Changing an antibody Fv against a Neglectibacter Hpt domain

The starting design is a 231-residue antibody Fv that sits on a largely helical, lysine-rich face of an Hpt domain-containing protein from Neglectibacter. All structures and outcomes here are computed, and none has been tested experimentally.

Target: MDLKSCYTAFGGDYEEVLGRLYSEKLVKKFLLKFLEDKSFEAMVQAWKEGNGEEAFRMAHTLKGVCQNLGIARLGASGAKLSDLFRGGTIPPESGAVIAAAEEEYAQTRQAIETYRAETENL

Starting design: VH: EVQLVESGGGLVQPGRSLRLSCAASGFTLSSDDMHWVRQAPGKGLEWVSGIYSLVGMTDYADSVKGRFTISRDNAKNSLYLQMNSLRAEDTALYYCAKEEFFPKPEISAFEYWGQGTLVTVSS VL: DIQMTQSPSSLSASVGDRVTITCRASQSIGNDLNWFQHKPGKAPKLLIYGASNLQSGVPSRFSGSGSGTDFTLTISSLQPEDFATYYCQQLDISAPYTFGQGTKLEIK

In silico complex, binder last:
């Protein structure tokens, strides 16, 4: 699996991130660091605790990370959650949006983990 | 002209905390990857931590992970290293360094360094 | 983690000598290898980036070669200002970005 195929697998925009970062080496570097990002898990935990202010802060962070890395599909869900939690609210429809985002996050992580495992063996 | 000036070093007891600062001029600090590198007395250079131009991205050497926190303040154009639970082996001259990306041949290197600030951890 | 081993640990040489310093990585790092000169009381100075590229303002008597795991810094005709400690550093994709233990170059 090459880096462009990894981006296709999680619904990302490889050409956009390559244009921003100037090299495939830098795209690889920062995409692999996404596996260390905790904003999604922190957002979900804040949502479970009813902490709408923290849920907003973490959703907004997730949106920014995904935009910077060209993780477009998950980033769109991050933006939607950021808007839902704005002002510290937790609307009833949040659960359905979270569930969709959880699946997108798992797909994103799996694609990146597969890419990492294959490049580390070469 | 790129300049980096470290400060905040001093003598502290083991288990205490210290915050180092690195004031940057001649560039926008938030646009670049920045690092802390240290040198213990009589020893070589050791990379300690990095903070990247991409938001929320940081790295730490295993020897400091969980105890040290790298951060920056964009309004002050400054880099920080918060050092908690200090140990005698953290005694070193601490440098901040600016990573430069050379597009040909697509290589990074630490091109600019400060002069360092000394941290001594002793009971 | 990638370990960097320099050879020799110290070296005595005379002005005008040709000096070579080697650096070995514990795994392949392509050409992600940088060389630094470090003098007491000064900041480290970048000499060579990407294994073989001479940094701006560095004298042409300095050169670097190698790729993969084995790298060499050469000073073709040693000058009085070249007595220092030399470090290699790998800056491969993932942290930590490790240095060699250093090579101290002393006047004979």
């Amino acid at each position: 699996m090459d880096l462009k195929s990894c981006y296709t697998a999680f619904g990302g925009d490889y050409e956009e991130v390559l244009g921003r970062l100037y090299s495939e080496k830098l795209v690889k570097k920062f995409l692999l660091k996404f596996l260390e990002d905790k904003s999604f898990e922190a957002m979900v935990q804040a949502w479970k605790e009813g902490n709408g202010e923290e849920a907003f802060r973490m959703a907004h962070t997730l949106k920014g990370v995904c935009q910077n890395l060209g993780i477009a599909r998950l980033g769109a869900s991050g933006a939607k959650l950021s808007d839902l939690f704005r002002g510290g609210t937790i609307p009833p429809e949040s659960g359905a949006v979270i569930a969709a985002a959880e699946e997108e996050y798992a797909q994103t992580r799996q694609a990146i983990e597969t890419y990492r495992a294959e490049t580390e063996n070469l | 002209e790129v300049q980096l000036v470290e400060s905040g070093g001093g003598l502290v007891q083991p288990g205490r905390s210290l915050r180092l600062s690195c004031a940057a001029s001649g560039f926008t600090l938030s646009s670049d990857d920045m690092h802390w590198v240290r040198q213990a007395p009589g020893k070589g250079l050791e990379w300690v931590s990095g903070i990247y131009s991409l938001v929320g991205m940081t790295d730490y050497a295993d020897s400091v992970k969980g105890r040290f926190t790298i951060s920056r303040d964009n309004a002050k154009n400054s880099l920080y290293l918060q050092m908690n639970s200090l140990r005698a082996e953290d005694t070193a001259l601490y440098y901040c360094a600016k990573e430069e990306f050379f597009p040909k041949p697509e290589i990074s290197a630490f091109e600019y360094w400060g002069q360092g600030t000394l941290v001594t951890v002793s009971s | 983690d990638i370990q960097m081993t320099q050879s020799p640990s110290s070296l005595s040489a005379s002005v005008g000598d040709r000096v070579t310093i080697t650096c070995r990585a514990s795994q392949s790092i392509g050409n992600d290898l940088n060389w630094f000169q470090h003098k007491p009381g000064k900041a480290p100075k970048l000499l060579i980036y990407g294994a073989s590229n001479l940094q701006s303002g560095v004298p042409s008597r300095f050169s670097g070669s190698g790729s993969g795991t084995d790298f060499t810094l050469t000073i073709s005709s040693l000058q009085p200002e070249d007595f220092a400690t030399y470090y290699c550093q790998q800056l491969d994709i993932s942290a930590p970005y490790t240095f060699g233990q250093g090579t101290k170059l002393e006047i004979k």

Numbering runs sequentially along each chain. Three target lysines form salt bridges: K25 with light-chain D32, K29 with heavy-chain D33 and E99, and K33 with heavy-chain D59. Heavy-chain Y52, L54 and M57 in CDR-H2 cover a patch around target F30 and K33. Heavy-chain F101 rests on target L26, and light-chain I93 lies along target K25, K28 and K29. Each mutant is made from, and compared with, the best design so far, called the incumbent.

1. Heavy-chain L54->K, in CDR-H2, is predicted to bind more tightly. The leucine lay against target F30 and N68, whereas the lysine only grazes target R20, L21 and N68. Heavy-chain V55 now settles on target F30 and L69, although heavy-chain D33 and Y52 lose their contacts with target K29. The flexible lysine may move aside and let valine fill the hydrophobic patch. This mutant becomes the incumbent.

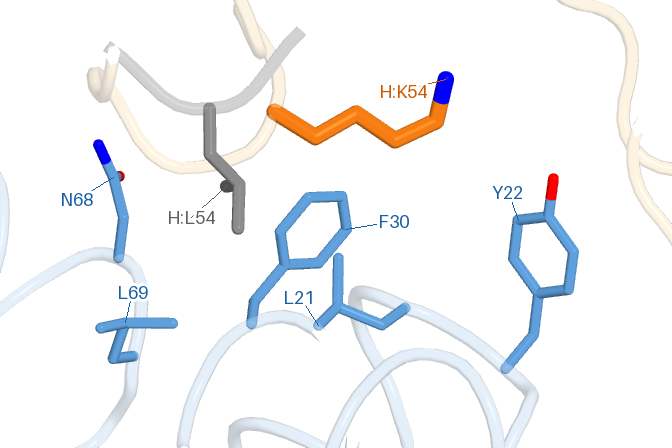
Heavy-chain L54->K, with the old side chain in gray, the new in orange, and target L21, Y22, F30, N68 and L69 in blue. Each close-up shows one of several predicted models, with close polar atoms joined by dashes; only those that persist from model to model count as bonds in the text.

2. Heavy-chain P103->L, in CDR-H3, brings a large predicted loss. The proline had no stable contact with the target, yet the mutant cannot be placed with confidence. Contacts do not explain this, though removing proline's backbone constraint could alter the loop.

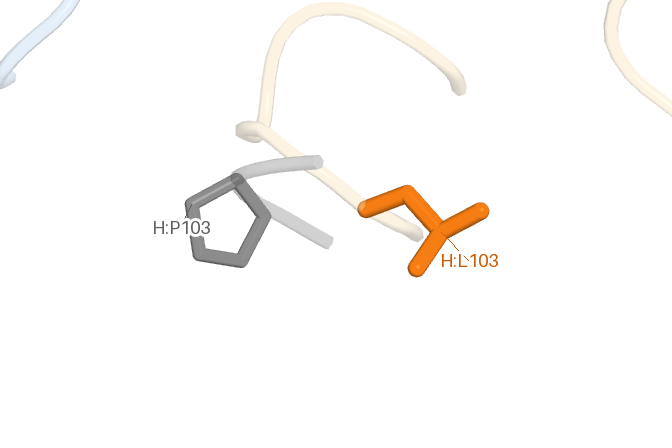
Heavy-chain P103->L, with no target residue near enough to draw.

3. With heavy-chain E106->H in CDR-H3 / light-chain Y97->D in CDR-L3, the modelled interaction gets much weaker. The glutamate made a hydrogen bond to target S23 and a backbone hydrogen bond with target K25; histidine bonds instead to the backbone of target Y22. Aspartate loses the tyrosine's hydrogen bond to target K29, perhaps being too short to reach. The pose shifts, and heavy-chain E99 loses its salt bridge to that lysine too.

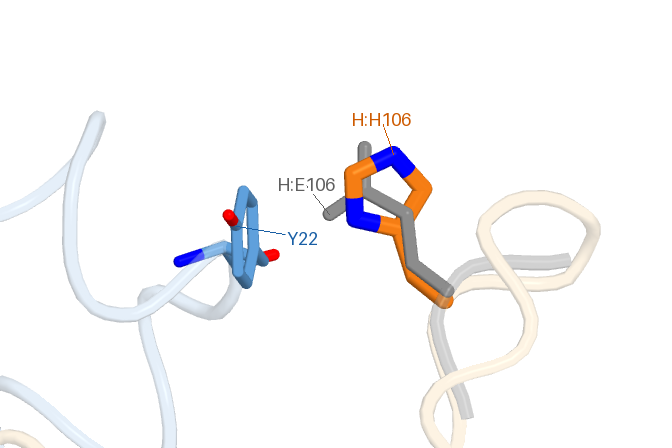
Heavy-chain E106->H beside target Y22, with the two designs superimposed.

4. Heavy-chain V55->T in CDR-H2 / light-chain I93->V in CDR-L3 is predicted to be very damaging. The valine nestled among target L21, F30 and L69, and the isoleucine lay against target K28 and K29. No reliable pose remains. Threonine puts a hydroxyl into a nonpolar patch and valine shortens the light-chain contact, so either could be responsible.

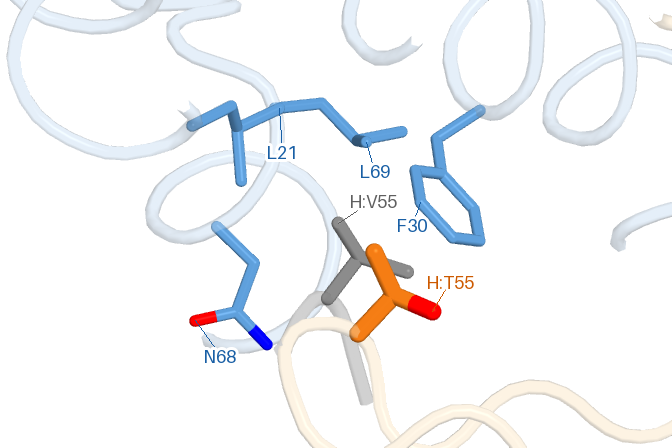
Heavy-chain V55->T among target L21, F30, N68 and L69.

5. For heavy-chain E106->Q in CDR-H3 / light-chain N31->F in CDR-L1, the predicted effect is strongly negative. The glutamate bonded to target S23 and K25, the asparagine only brushed K25, and the mutant's placement is uncertain. Glutamine removes a negative charge near a lysine, while phenylalanine adds bulk near the same residue. Their effects cannot be separated.

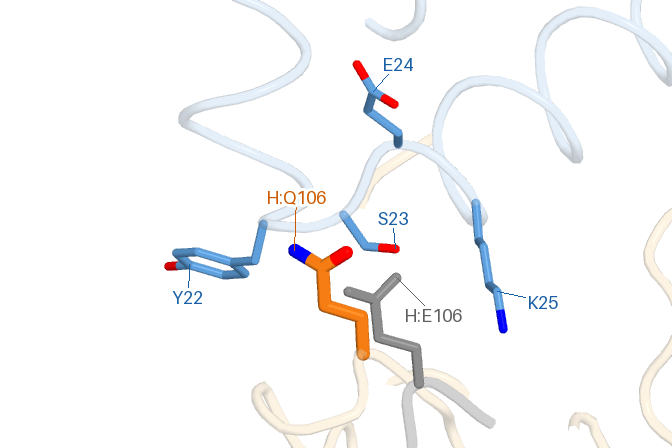
Heavy-chain E106->Q near target Y22, S23, E24 and K25.

6. Heavy-chain Y52->V in CDR-H2 / light-chain Y97->H in CDR-L3 is predicted to bind far more weakly. The heavy-chain tyrosine covered target F30 and K33, and the light-chain tyrosine hydrogen-bonded to target K29. Both replacements are shorter and may fail to span these gaps, but no dependable pose emerges to confirm it.

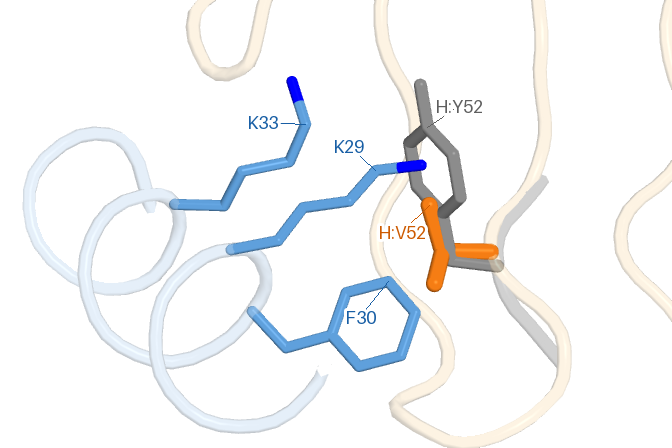
Heavy-chain Y52->V facing target K29, F30 and K33.

7. Heavy-chain D33->L in CDR-H1 / Y52->A in CDR-H2 produces a large predicted loss. In the incumbent, the aspartate only skims target F30, while the tyrosine lies against target F30 and K33. The mutant finds no convincing position. Losing the ring and removing an acid from a positively charged neighborhood are both plausible causes.

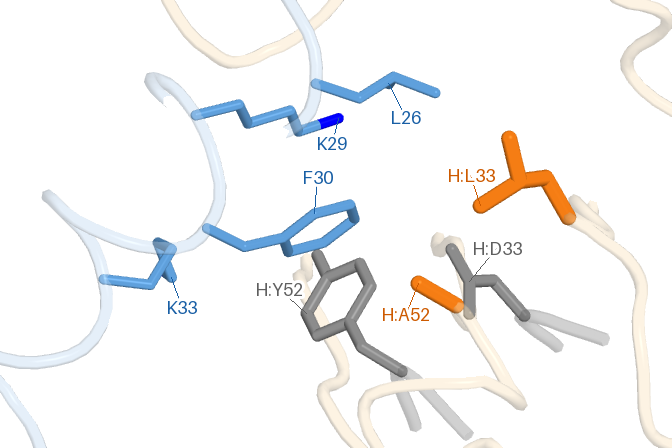
Heavy-chain D33->L / Y52->A near target L26, K29, F30 and K33.

8. Heavy-chain K54->T, in CDR-H2, makes the modelled interaction weaker. The lysine's glancing contacts with target R20, L21 and N68 give way to a faint one with target F30. Such light contacts explain little, but both branched residues tried here, leucine and threonine, stay near F30 and fare worse than lysine. K54 stays.

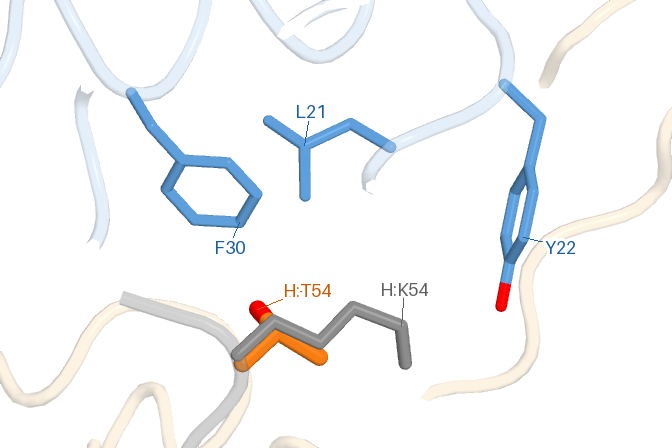
Heavy-chain K54->T near target L21, Y22 and F30.

9. The predicted effect of heavy-chain F101->I / E106->S, both in CDR-H3, is negative. Phenylalanine pressed against target S23 and L26, but isoleucine hardly reaches L26. Serine just brushes target S23 and loses the glutamate's hydrogen bonds to target S23 and K25. Both smaller side chains appear to loosen the loop's hold.

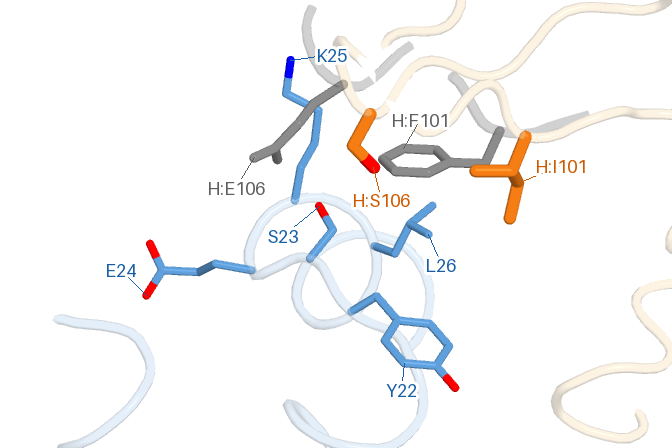
Heavy-chain F101->I / E106->S beside target Y22 through L26.

10. Light-chain D32->Y, in CDR-L1, is predicted to bind more weakly. Tyrosine lies against target K25 but cannot replace the aspartate's salt bridge. Heavy-chain E106 also loses its hydrogen bonds to target S23 and K25. The lysine seems better served by a compact acid than by a ring.

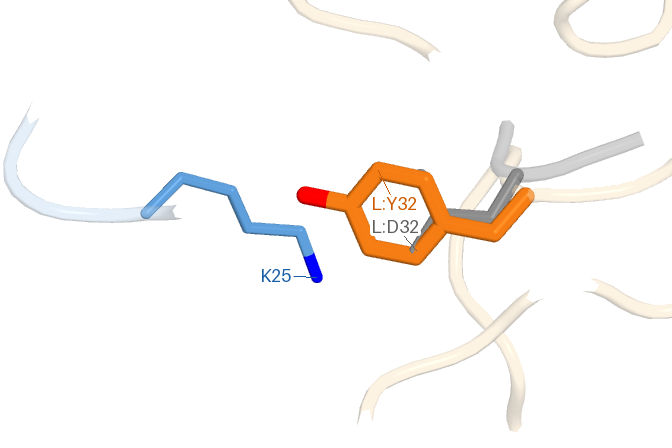
Light-chain D32->Y beside target K25.

11. Heavy-chain Y52->G, in CDR-H2, is predicted to be severely damaging. It removes the whole side chain that covered target F30 and K33, and the binder no longer has a well-defined pose. The lost surface probably matters, and glycine may also make the loop more mobile.

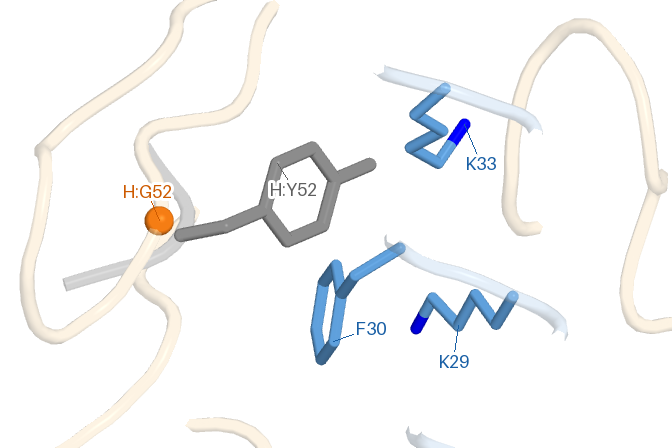
Heavy-chain Y52->G superimposed on the incumbent's pose, with target K29, F30 and K33.

12. Heavy-chain Y52->I, at the same CDR-H2 position, gives a predicted loss. Isoleucine keeps the contacts with target F30 and K33, and heavy-chain V55 adds one with target N68. Hydrophobic bulk thus seems enough to preserve the pose, though tyrosine's flat ring may fit a phenylalanine and a lysine's carbon chain better.

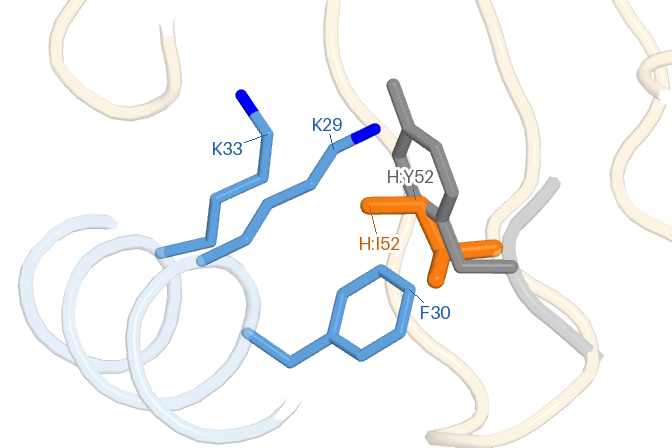
Heavy-chain Y52->I facing target K29, F30 and K33.

13. Heavy-chain Y52->F / V55->P, both in CDR-H2, makes the modelled interaction far weaker. These positions together covered target L21, F30, K33 and L69, and the mutant has no trustworthy pose. Phenylalanine removes only a hydroxyl, whereas proline restricts the backbone. Proline is a reasonable suspect, but neither change is tested alone.

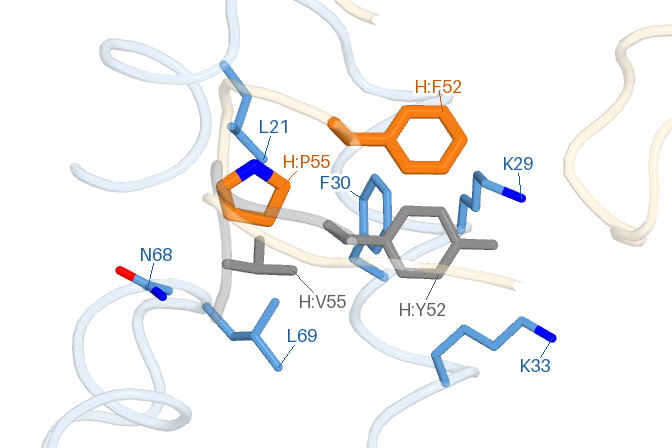
Heavy-chain Y52->F / V55->P near target L21, F30, K33 and L69.

14. Heavy-chain F102->Y / I107->V, both in CDR-H3, is predicted to be advantageous. Neither aromatic residue makes a steady target contact, and valine grazes target K25 as isoleucine did. Heavy-chain M57 even loses a contact with target V65, so the contacts leave the gain unexplained. Both changes pass into the new incumbent.

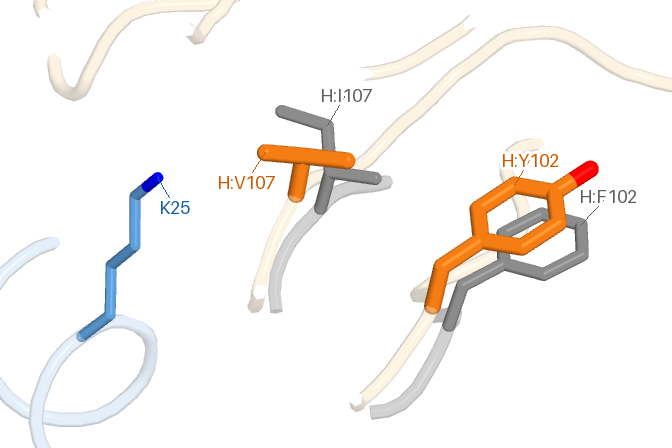
Heavy-chain F102->Y / I107->V, with target K25.

15. Heavy-chain P103->L / P105->I, both in CDR-H3, yields a predicted gain. Neither proline had a lasting target contact. L103 now rests on target Y22, while I105 makes no steady contact. Heavy-chain E106 gains packing against target K25, and light-chain Y97 recovers its hydrogen bond to target K29. P103->L fared badly in mutant 2, so its effect appears to depend on I105, on the changes of mutant 14, or on both. Together they may reshape the loop so that leucine reaches the ring. This mutant becomes the incumbent.

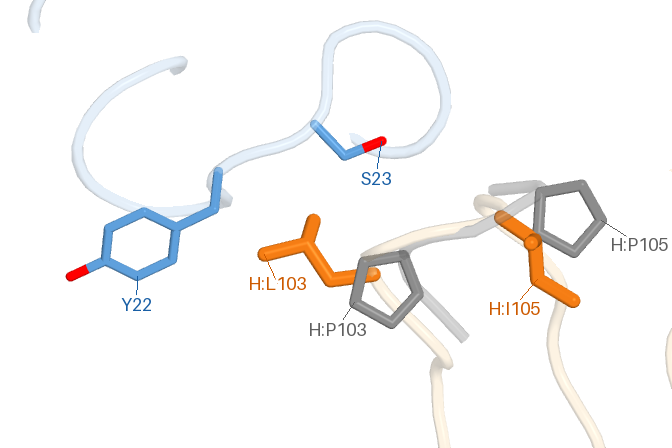
Heavy-chain P103->L / P105->I near target Y22 and S23.

16. Heavy-chain Y52->R, in CDR-H2, is predicted to bind much more weakly. The tyrosine's packing on target F30 and K33 gives way to an unresolved pose. Arginine is large, but its positive charge is probably unwelcome near target K29 and K33.

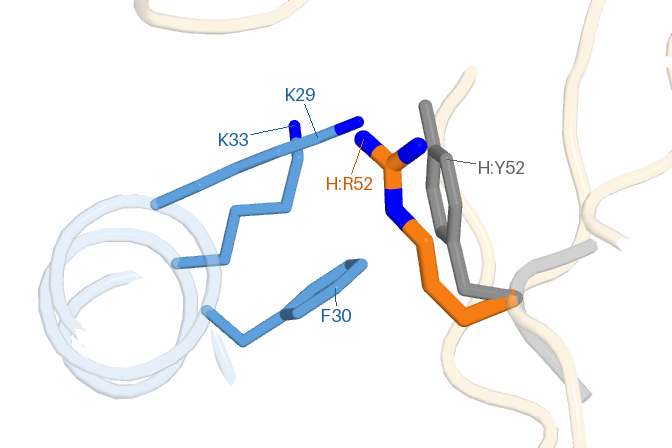
Heavy-chain Y52->R superimposed on the incumbent's pose, with target K29, F30 and K33.

17. For heavy-chain M57->D in CDR-H2 / light-chain D32->Y in CDR-L1, the predicted loss is large. The original residues packed against target K33 and formed a salt bridge with target K25, respectively. The binder now adopts a different pose, with the new aspartate uncomfortably close to the like-charged target D83 and the tyrosine against target R57. D32->Y was already unfavorable alone, and losing the methionine's nonpolar contact may compound it.

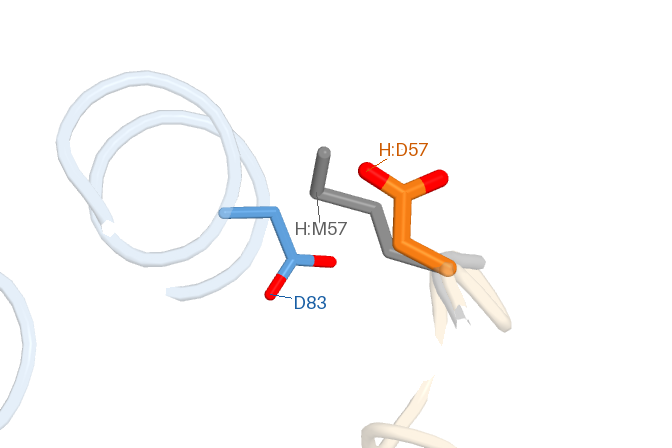
Heavy-chain M57->D beside target D83, with the two designs superimposed.

The best design is mutant 15, carrying heavy-chain L54->K / F102->Y / P103->L / P105->I / I107->V and the original light chain. It is predicted to bind far more tightly than the starting design, with moderate confidence in the modelled interface.

Final design: VH: EVQLVESGGGLVQPGRSLRLSCAASGFTLSSDDMHWVRQAPGKGLEWVSGIYSKVGMTDYADSVKGRFTISRDNAKNSLYLQMNSLRAEDTALYYCAKEEFYLKIEVSAFEYWGQGTLVTVSS VL: DIQMTQSPSSLSASVGDRVTITCRASQSIGNDLNWFQHKPGKAPKLLIYGASNLQSGVPSRFSGSGSGTDFTLTISSLQPEDFATYYCQQLDISAPYTFGQGTKLEIK

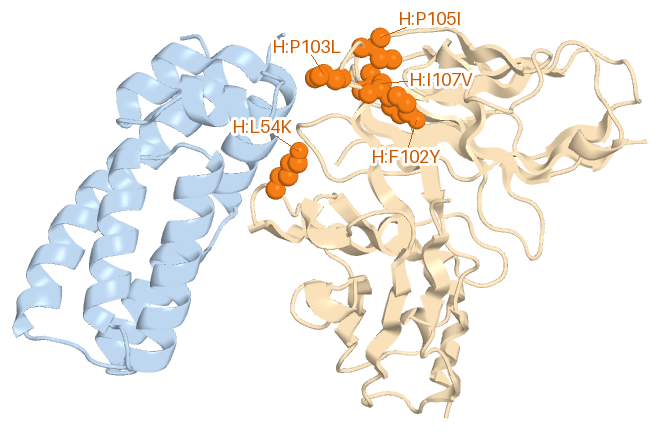
The final complex, with the target pale blue, the binder pale orange and the changed side chains as orange spheres.

The predictions favor meeting this target's lysines with both charge and packing. Light-chain D32 and heavy-chain E99 and D59 supply acids for target K25, K29 and K33, respectively. Light-chain I93 and heavy-chain M57 provide nonpolar contact along the lysines, while light-chain Y97 and heavy-chain E106 provide hydrogen bonds to target K29 and S23.

Around target F30, they favor tyrosine at heavy-chain 52, a small hydrophobic residue at 55, and lysine over leucine or threonine at 54. In CDR-H3, they favor phenylalanine at 101 against target L26, and leucine at 103 against target Y22 when accompanied by Y102, I105 and V107. Support for individual residues is less certain where changes came only in pairs.

The predictions argue against shrinking heavy-chain Y52 or making it positive, trading light-chain D32 for a ring, and introducing heavy-chain L103 without the neighboring loop changes.